# Editing an antibody Fv against a MarR family regulator

The binder, an antibody Fv, covered a highly charged loop and its flanking strands on a MarR family transcriptional regulator from Bacillota. Every structure and outcome described here was predicted by computation, and none was measured.

Target sequence: MSDLKFKEINLQKGQFTFLTRICENQGTNQIDLSNLLKVDKTTTTKAIQKLIEAGYIEKKRDDIDKRMWRLYPKEKALKTYTFIIEEENRNIQACINNFSEEEKKLVSKLIKKMRKNIENDWKEIKNF

Starting design: VH: DVQLVESGGGLVQPGGSRKLSCAASGFTFSKQSMHWVRQAPEMGLEWVAYIDDTGNIKYYGDTVKGRFTISRDNPKNTLFLQMTSLRSEDTAMYYCARHDKTEDEKIGEPAYWGQGTSVTVSS VL: NIMLTQSPSSLAVSAGERVTMSCKSTQSLFDSDDKKNDLAWYQQKPGQSPKLLIYWASTRFSGVPDRFTGSGSGTDFTLTINSVQPEDLAVYYCHQRYRGRTFGGGTKLEIK

The two are predicted to dock like this:
């Protein structure tokens, strides 16, 4: 029962992770995206297909190498990305209210480390 | 009225370097992919390089890979070709060209060309 | 790499004559996803830069006279000038963009 709940959360979180990286790296391809997120090619392909079907991203042939497909966010993805970033910024400001400048620098460094660690863990727990 | 004006050519010694410029006007430069194409004296055309509208995606012909770098300055509407380790075989007229008919009419061809700038690599 | 072979390398005709020139590719240029042939024709008049004439094997670019006709598919392509005019004196190049970008060696057209 808990494994099914973690699967559902992991799948939802995994989709948004791919979405945000595509918004940040417009014109990327599956290989580079898989390497950036440290996720296998099959999982990456499935995530990309789900985002295409949901209308978040589109796939276009490269101008020069027609064997390569490049990934671009559609307006729906850009709006969702903006909302996510604004919510993250608001939560961070609320959490660090009354912090000293030294404390803000340290927290920013530690949050970046936490995000990196969590990205790796999502791949390892996705089958739970 | 698409206009493309190349500059920066001239005489250079083997092993030397040269940076070509292409000034663009009459269209939204930052939304258009660009090419460099060259033609040696009394010879055919050779594709040299491509750069996408953002400047992040670049491709080169096999004969110039590792020696030439394409770049762009979108605020200044300018395309560049940085050439290094020049050889006599690089002697040519260098053309810049705009990719496609318009940003929305994707034909996949260098459709609008400048008049070229001449580069001569000689001792 | 895809090579393009143009023939003849040069020819001379009288004004008003019909001219046909060939471009042959070592691989098919037909893109099954786009349903188009990735072959174009360019005209270069003496002292001028190249000008796009035909793209997708048979589609005339803006401002190109009706006397210019592109045809062919796969590996074999033809440019036809129905009634040659004195101003058609040029070198004609085919160009492929199916994989990489390659120009043919050109066909020089002279008017007698």

Numbering runs sequentially along each chain. At the start, heavy-chain Y50 hydrogen-bonded to target D63, and heavy-chain Y59 to target D62 and R70. Both tyrosines also rested against target I64. Light-chain D31, D33, D34 and D38 formed an acidic patch in CDR-L1 that made salt bridges with target R61 and K66. Each mutant was compared with the reference, the best design up to that point.

## Light-chain R97H

Light-chain R97H scored about level with the starting design, which remained the reference. The CDR-L3 arginine had placed a positive charge near target K66, whereas histidine only grazed it. Relieving that apparent repulsion brought no net gain, and light-chain R99 lost its packing against target R67.

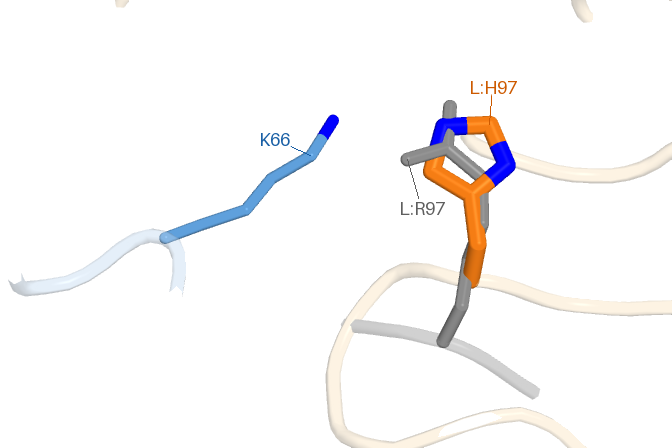
Light-chain R97H beside target K66, with the old side chain gray, the new one orange and the target blue. Dashes in these pictures mark polar contacts in a single prediction; the discussion ignores those that don't recur across predictions.

## Heavy-chain S33N + I57V

Heavy-chain S33N + I57V outperformed the reference in silico and replaced it. In CDR-H1, serine had scarcely reached target D63, but the longer asparagine hydrogen-bonded to it. In CDR-H2, valine kept isoleucine's contact with target R70 and added target G27. Nearby, heavy-chain D52 gained a hydrogen bond to target Y72, and heavy-chain N56 one to the backbone of target Q26. These bonds probably helped, although neither edit was tested alone.

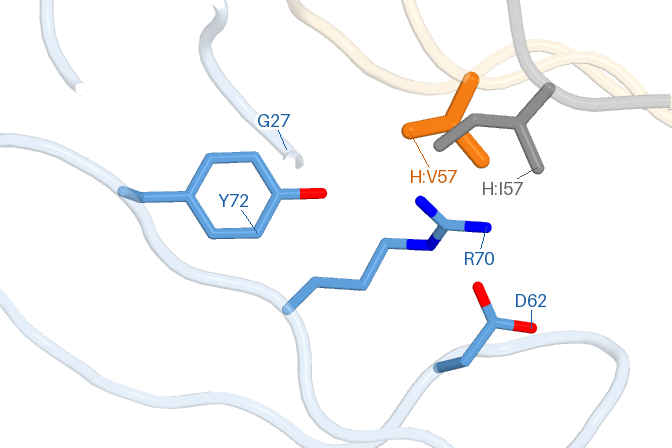
Heavy-chain I57V with target G27, D62, R70 and Y72.

## Light-chain D31S + D38Y

Light-chain D31S + D38Y was far inferior by the score and was dropped. Both aspartates had paired with target K66, and light-chain D31 also with target R61. The mutant could not be placed reliably on the target, so the lost charge pairing is only a plausible cause.

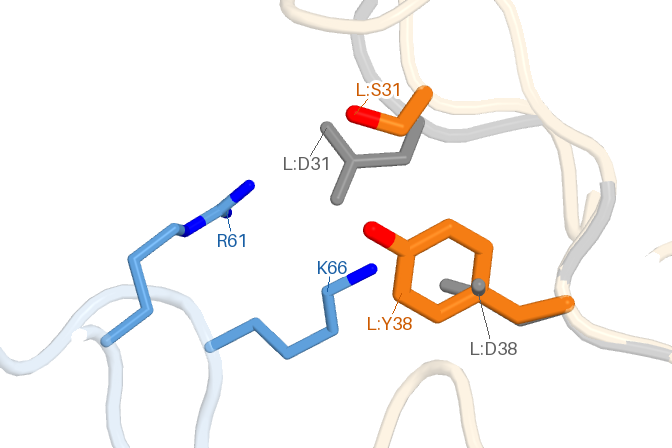
Light-chain D31S + D38Y laid onto the reference pose, with target R61 and K66.

## Light-chain D33E + R97S + Y98L

With light-chain D33E + R97S + Y98L, the modelled interface improved, and all three edits were kept. Light-chain position 33 exchanged a salt bridge with target R61 for packing against target R61 and W69, as glutamate's extra methylene might allow. The serine removed a positive charge near target K66, and the leucine formed a backbone-to-backbone hydrogen bond with that lysine, which tyrosine had only brushed. Light-chain D31 and D34, however, lost their salt bridges to target K66. The gain could not be assigned to one edit.

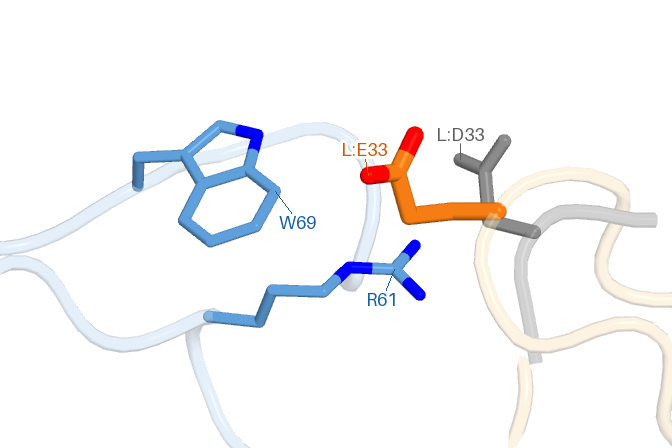
Light-chain D33E with target R61 and W69.

## Heavy-chain D52V

Heavy-chain D52V underperformed badly in silico and was discarded. Valine could not reproduce the aspartate's hydrogen bond to target Y72 and hardly met target D63. Heavy-chain T54, N56 and V57 also lost contacts with target Y72, Q26 and G27, respectively. This suggested that the aspartate helped seat much of CDR-H2.

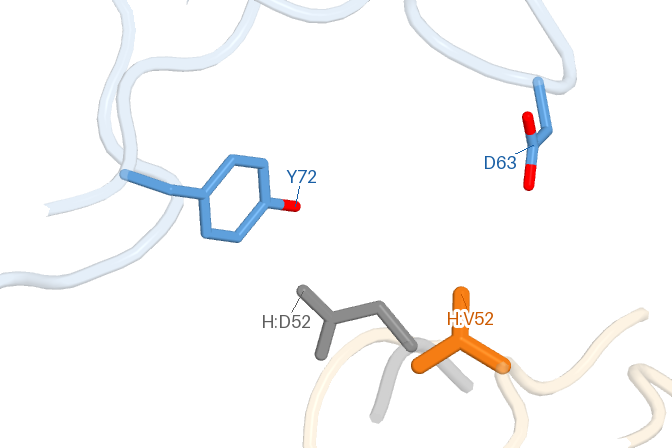
Heavy-chain D52V with target D63 and Y72.

## Heavy-chain D53F

Heavy-chain D53F was superior by the score and became the reference. This CDR-H2 aspartate had made only glancing contact with target Y72, whereas phenylalanine lay against it. Pairing two aromatic rings likely buried more nonpolar surface.

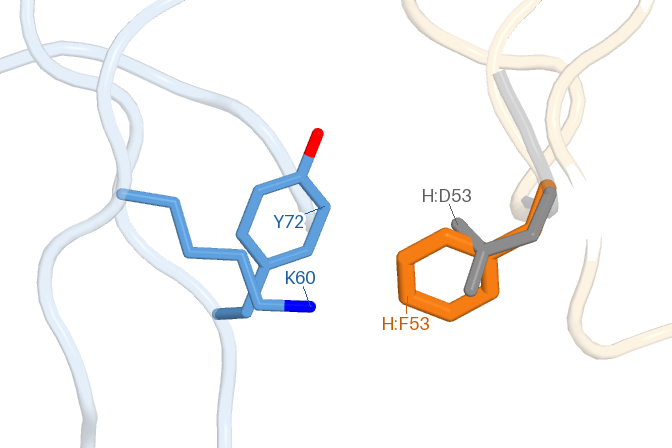
Heavy-chain D53F with target K60 and Y72.

## Heavy-chain G108P + light-chain F61Y + R99N

Heavy-chain G108P + light-chain F61Y + R99N left the score essentially unchanged, and the reference stood. Proline just reached target K66, while light-chain position 61 made no lasting target contact with either side chain. Asparagine gave up both the arginine's packing against target R67 and its like-charge proximity, effects that may have cancelled.

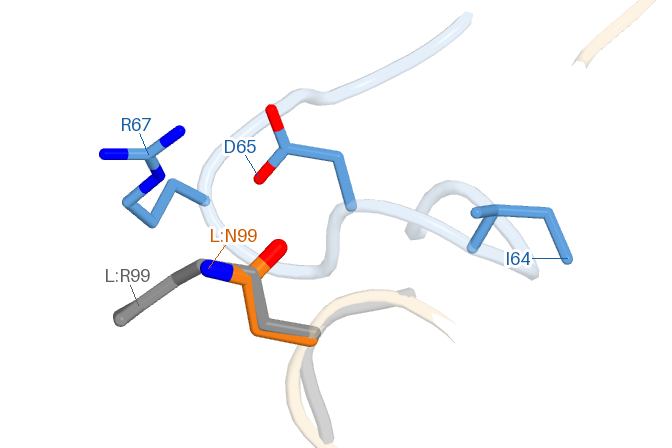
Light-chain R99N with target I64, D65 and R67.

## Light-chain S32D + R99N

Light-chain S32D + R99N roughly tied with the reference and was not adopted. Light-chain position 99 again let go of target R67, and position 32 had no stable target contact before or after. The extra acid in CDR-L1 apparently found no partner.

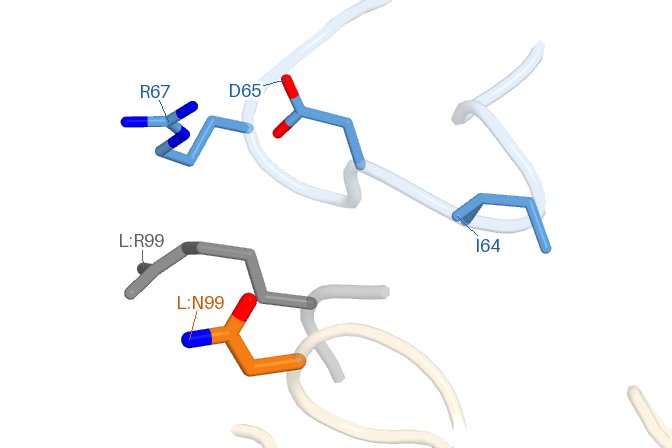
Light-chain R99N in this mutant, with target I64, D65 and R67.

## Heavy-chain D52Y + light-chain S97T + R99K

Under heavy-chain D52Y + light-chain S97T + R99K, the modelled interface deteriorated, so the reference stayed. Tyrosine engaged target D62, D63 and R70, threonine made a backbone hydrogen bond to target K66, and lysine lost touch with target R67. The aspartate's bond to target Y72 disappeared, along with the same neighbouring contacts lost with heavy-chain D52V. Disturbance of CDR-H2 was therefore the likeliest cause.

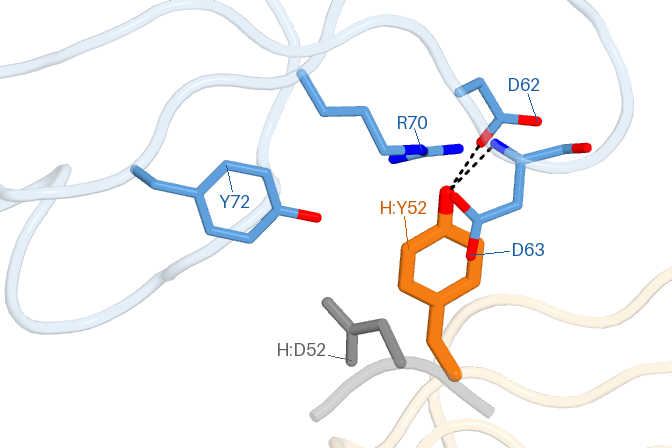
Heavy-chain D52Y with target D62, D63, R70 and Y72.

## Heavy-chain N56D + K106E + light-chain D31W

Heavy-chain N56D + K106E + light-chain D31W proved greatly inferior by the score and was set aside. Aspartate, lacking asparagine's amide donor, lost the bond to the backbone of target Q26. The CDR-H3 charge reversal merely traded one like-charged neighbour, target K60, for another, target D63. Tryptophan replaced a salt bridge to target R61 with packing against target R61, K66 and R67, and the surrounding salt bridges rearranged. Any of these changes could have contributed.

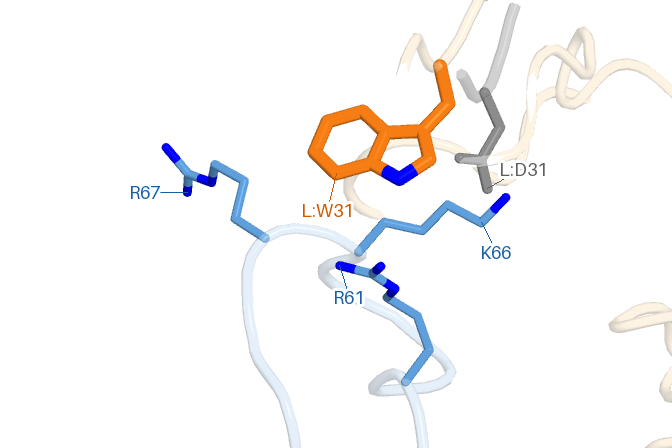
Light-chain D31W with target R61, K66 and R67.

## Heavy-chain V57Q + H99Y

Heavy-chain V57Q + H99Y underperformed in silico and was not kept. Glutamine retained valine's contacts with target G27 and R70 and added hydrogen bonds to both. In CDR-H3, tyrosine sat against target D63 as histidine had. The contacts did not explain the decline.

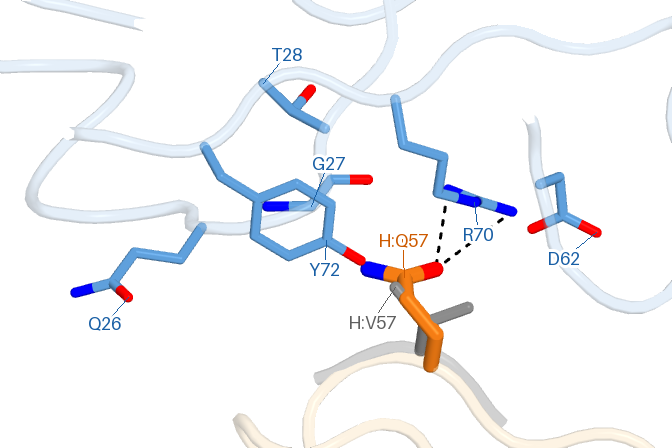
Heavy-chain V57Q with target Q26, G27, T28, D62, R70 and Y72.

## Heavy-chain Y50T + light-chain D38G

With heavy-chain Y50T + light-chain D38G, the modelled interface deteriorated sharply, and the reference was retained. The short threonine still touched target I64 but lost tyrosine's hydrogen bond and packing with target D63. Glycine abolished a salt bridge to target K66. Each chain thus lost a hold on the target loop, though the two costs could not be separated.

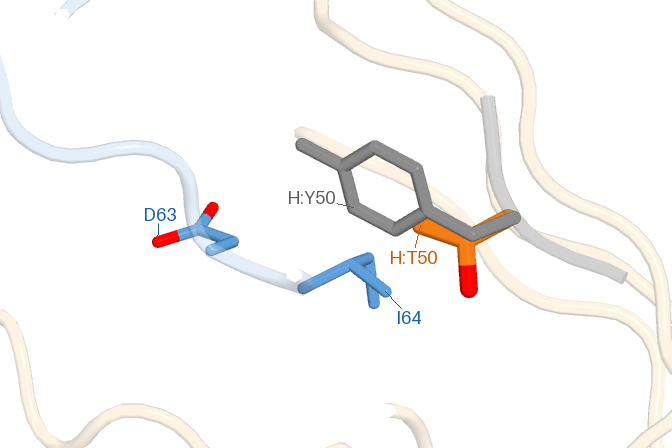
Heavy-chain Y50T with target D63 and I64.

## Heavy-chain D52R + N56Q

Heavy-chain D52R + N56Q was far inferior by the score and was rejected. Arginine formed a salt bridge with target D63, and glutamine bonded to target E24 as well as Q26. Yet target Y72 lost its hydrogen bond to heavy-chain position 52 and its packing with heavy-chain F53 and T54, while heavy-chain N33 released target D63. The longer side chains seemed to gain contacts by displacing a better arrangement.

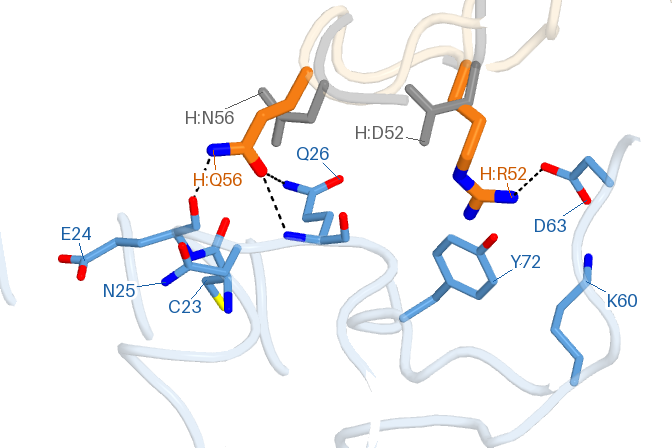
Heavy-chain D52R + N56Q, with the reference laid onto the mutant's pose, near target E24, Q26, K60, D63 and Y72.

## Light-chain E33I + L98Y + R99S

Light-chain E33I + L98Y + R99S performed on a par with the reference in silico and was not carried forward. Isoleucine kept the contact with target R61 but not W69, and serine no longer reached target R67. Tyrosine only skimmed target K66, as leucine by then did too. A new backbone hydrogen bond from light-chain S97 to target K66 may have offset the losses.

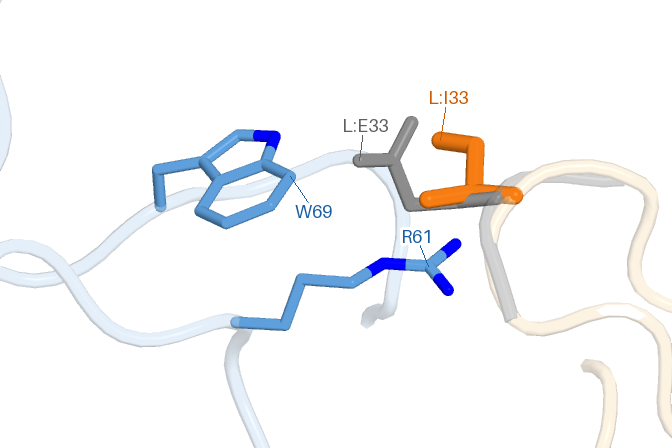
Light-chain E33I with target R61 and W69.

## The resulting design and what the predictions favored

The best design combined heavy-chain S33N + D53F + I57V with light-chain D33E + R97S + Y98L. It was far superior to the start by the score, and its interface was confidently predicted.

Final sequence: VH: DVQLVESGGGLVQPGGSRKLSCAASGFTFSKQNMHWVRQAPEMGLEWVAYIDFTGNVKYYGDTVKGRFTISRDNPKNTLFLQMTSLRSEDTAMYYCARHDKTEDEKIGEPAYWGQGTSVTVSS VL: NIMLTQSPSSLAVSAGERVTMSCKSTQSLFDSEDKKNDLAWYQQKPGQSPKLLIYWASTRFSGVPDRFTGSGSGTDFTLTINSVQPEDLAVYYCHQSLRGRTFGGGTKLEIK

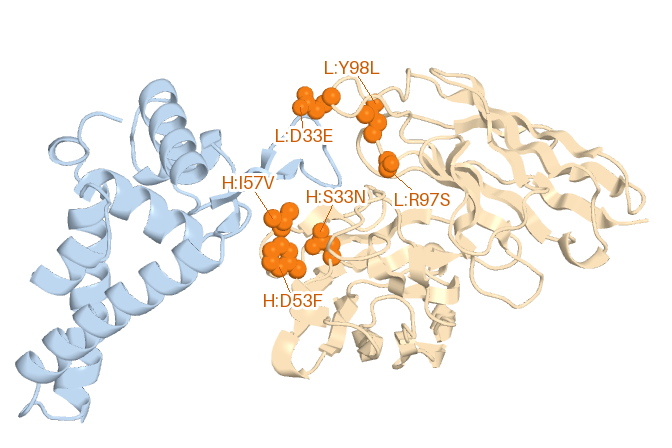
The whole final complex, with the target pale blue, the binder pale orange and side chains that differ from the start as orange spheres.

The predictions favored surrounding target D62, D63 and I64 with hydrogen-bond donors and aromatic rings, supplied by heavy-chain N33, Y50 and Y59 and light-chain R101. The clearest single-edit evidence concerned target Y72, which was best met by aspartate at heavy-chain position 52 and phenylalanine at 53. Mutants with several edits also supported compact heavy-chain N56 and V57 beside target Q26 and G27, and acidic light-chain D31 and D38 opposite target R61 and K66. Light-chain positions 33 and 97 to 99 tolerated varied side chains.

The predictions argued against stripping those two light-chain acids, shortening heavy-chain Y50, or placing a hydrophobic or bulky residue at heavy-chain position 52, even when it offered new contacts.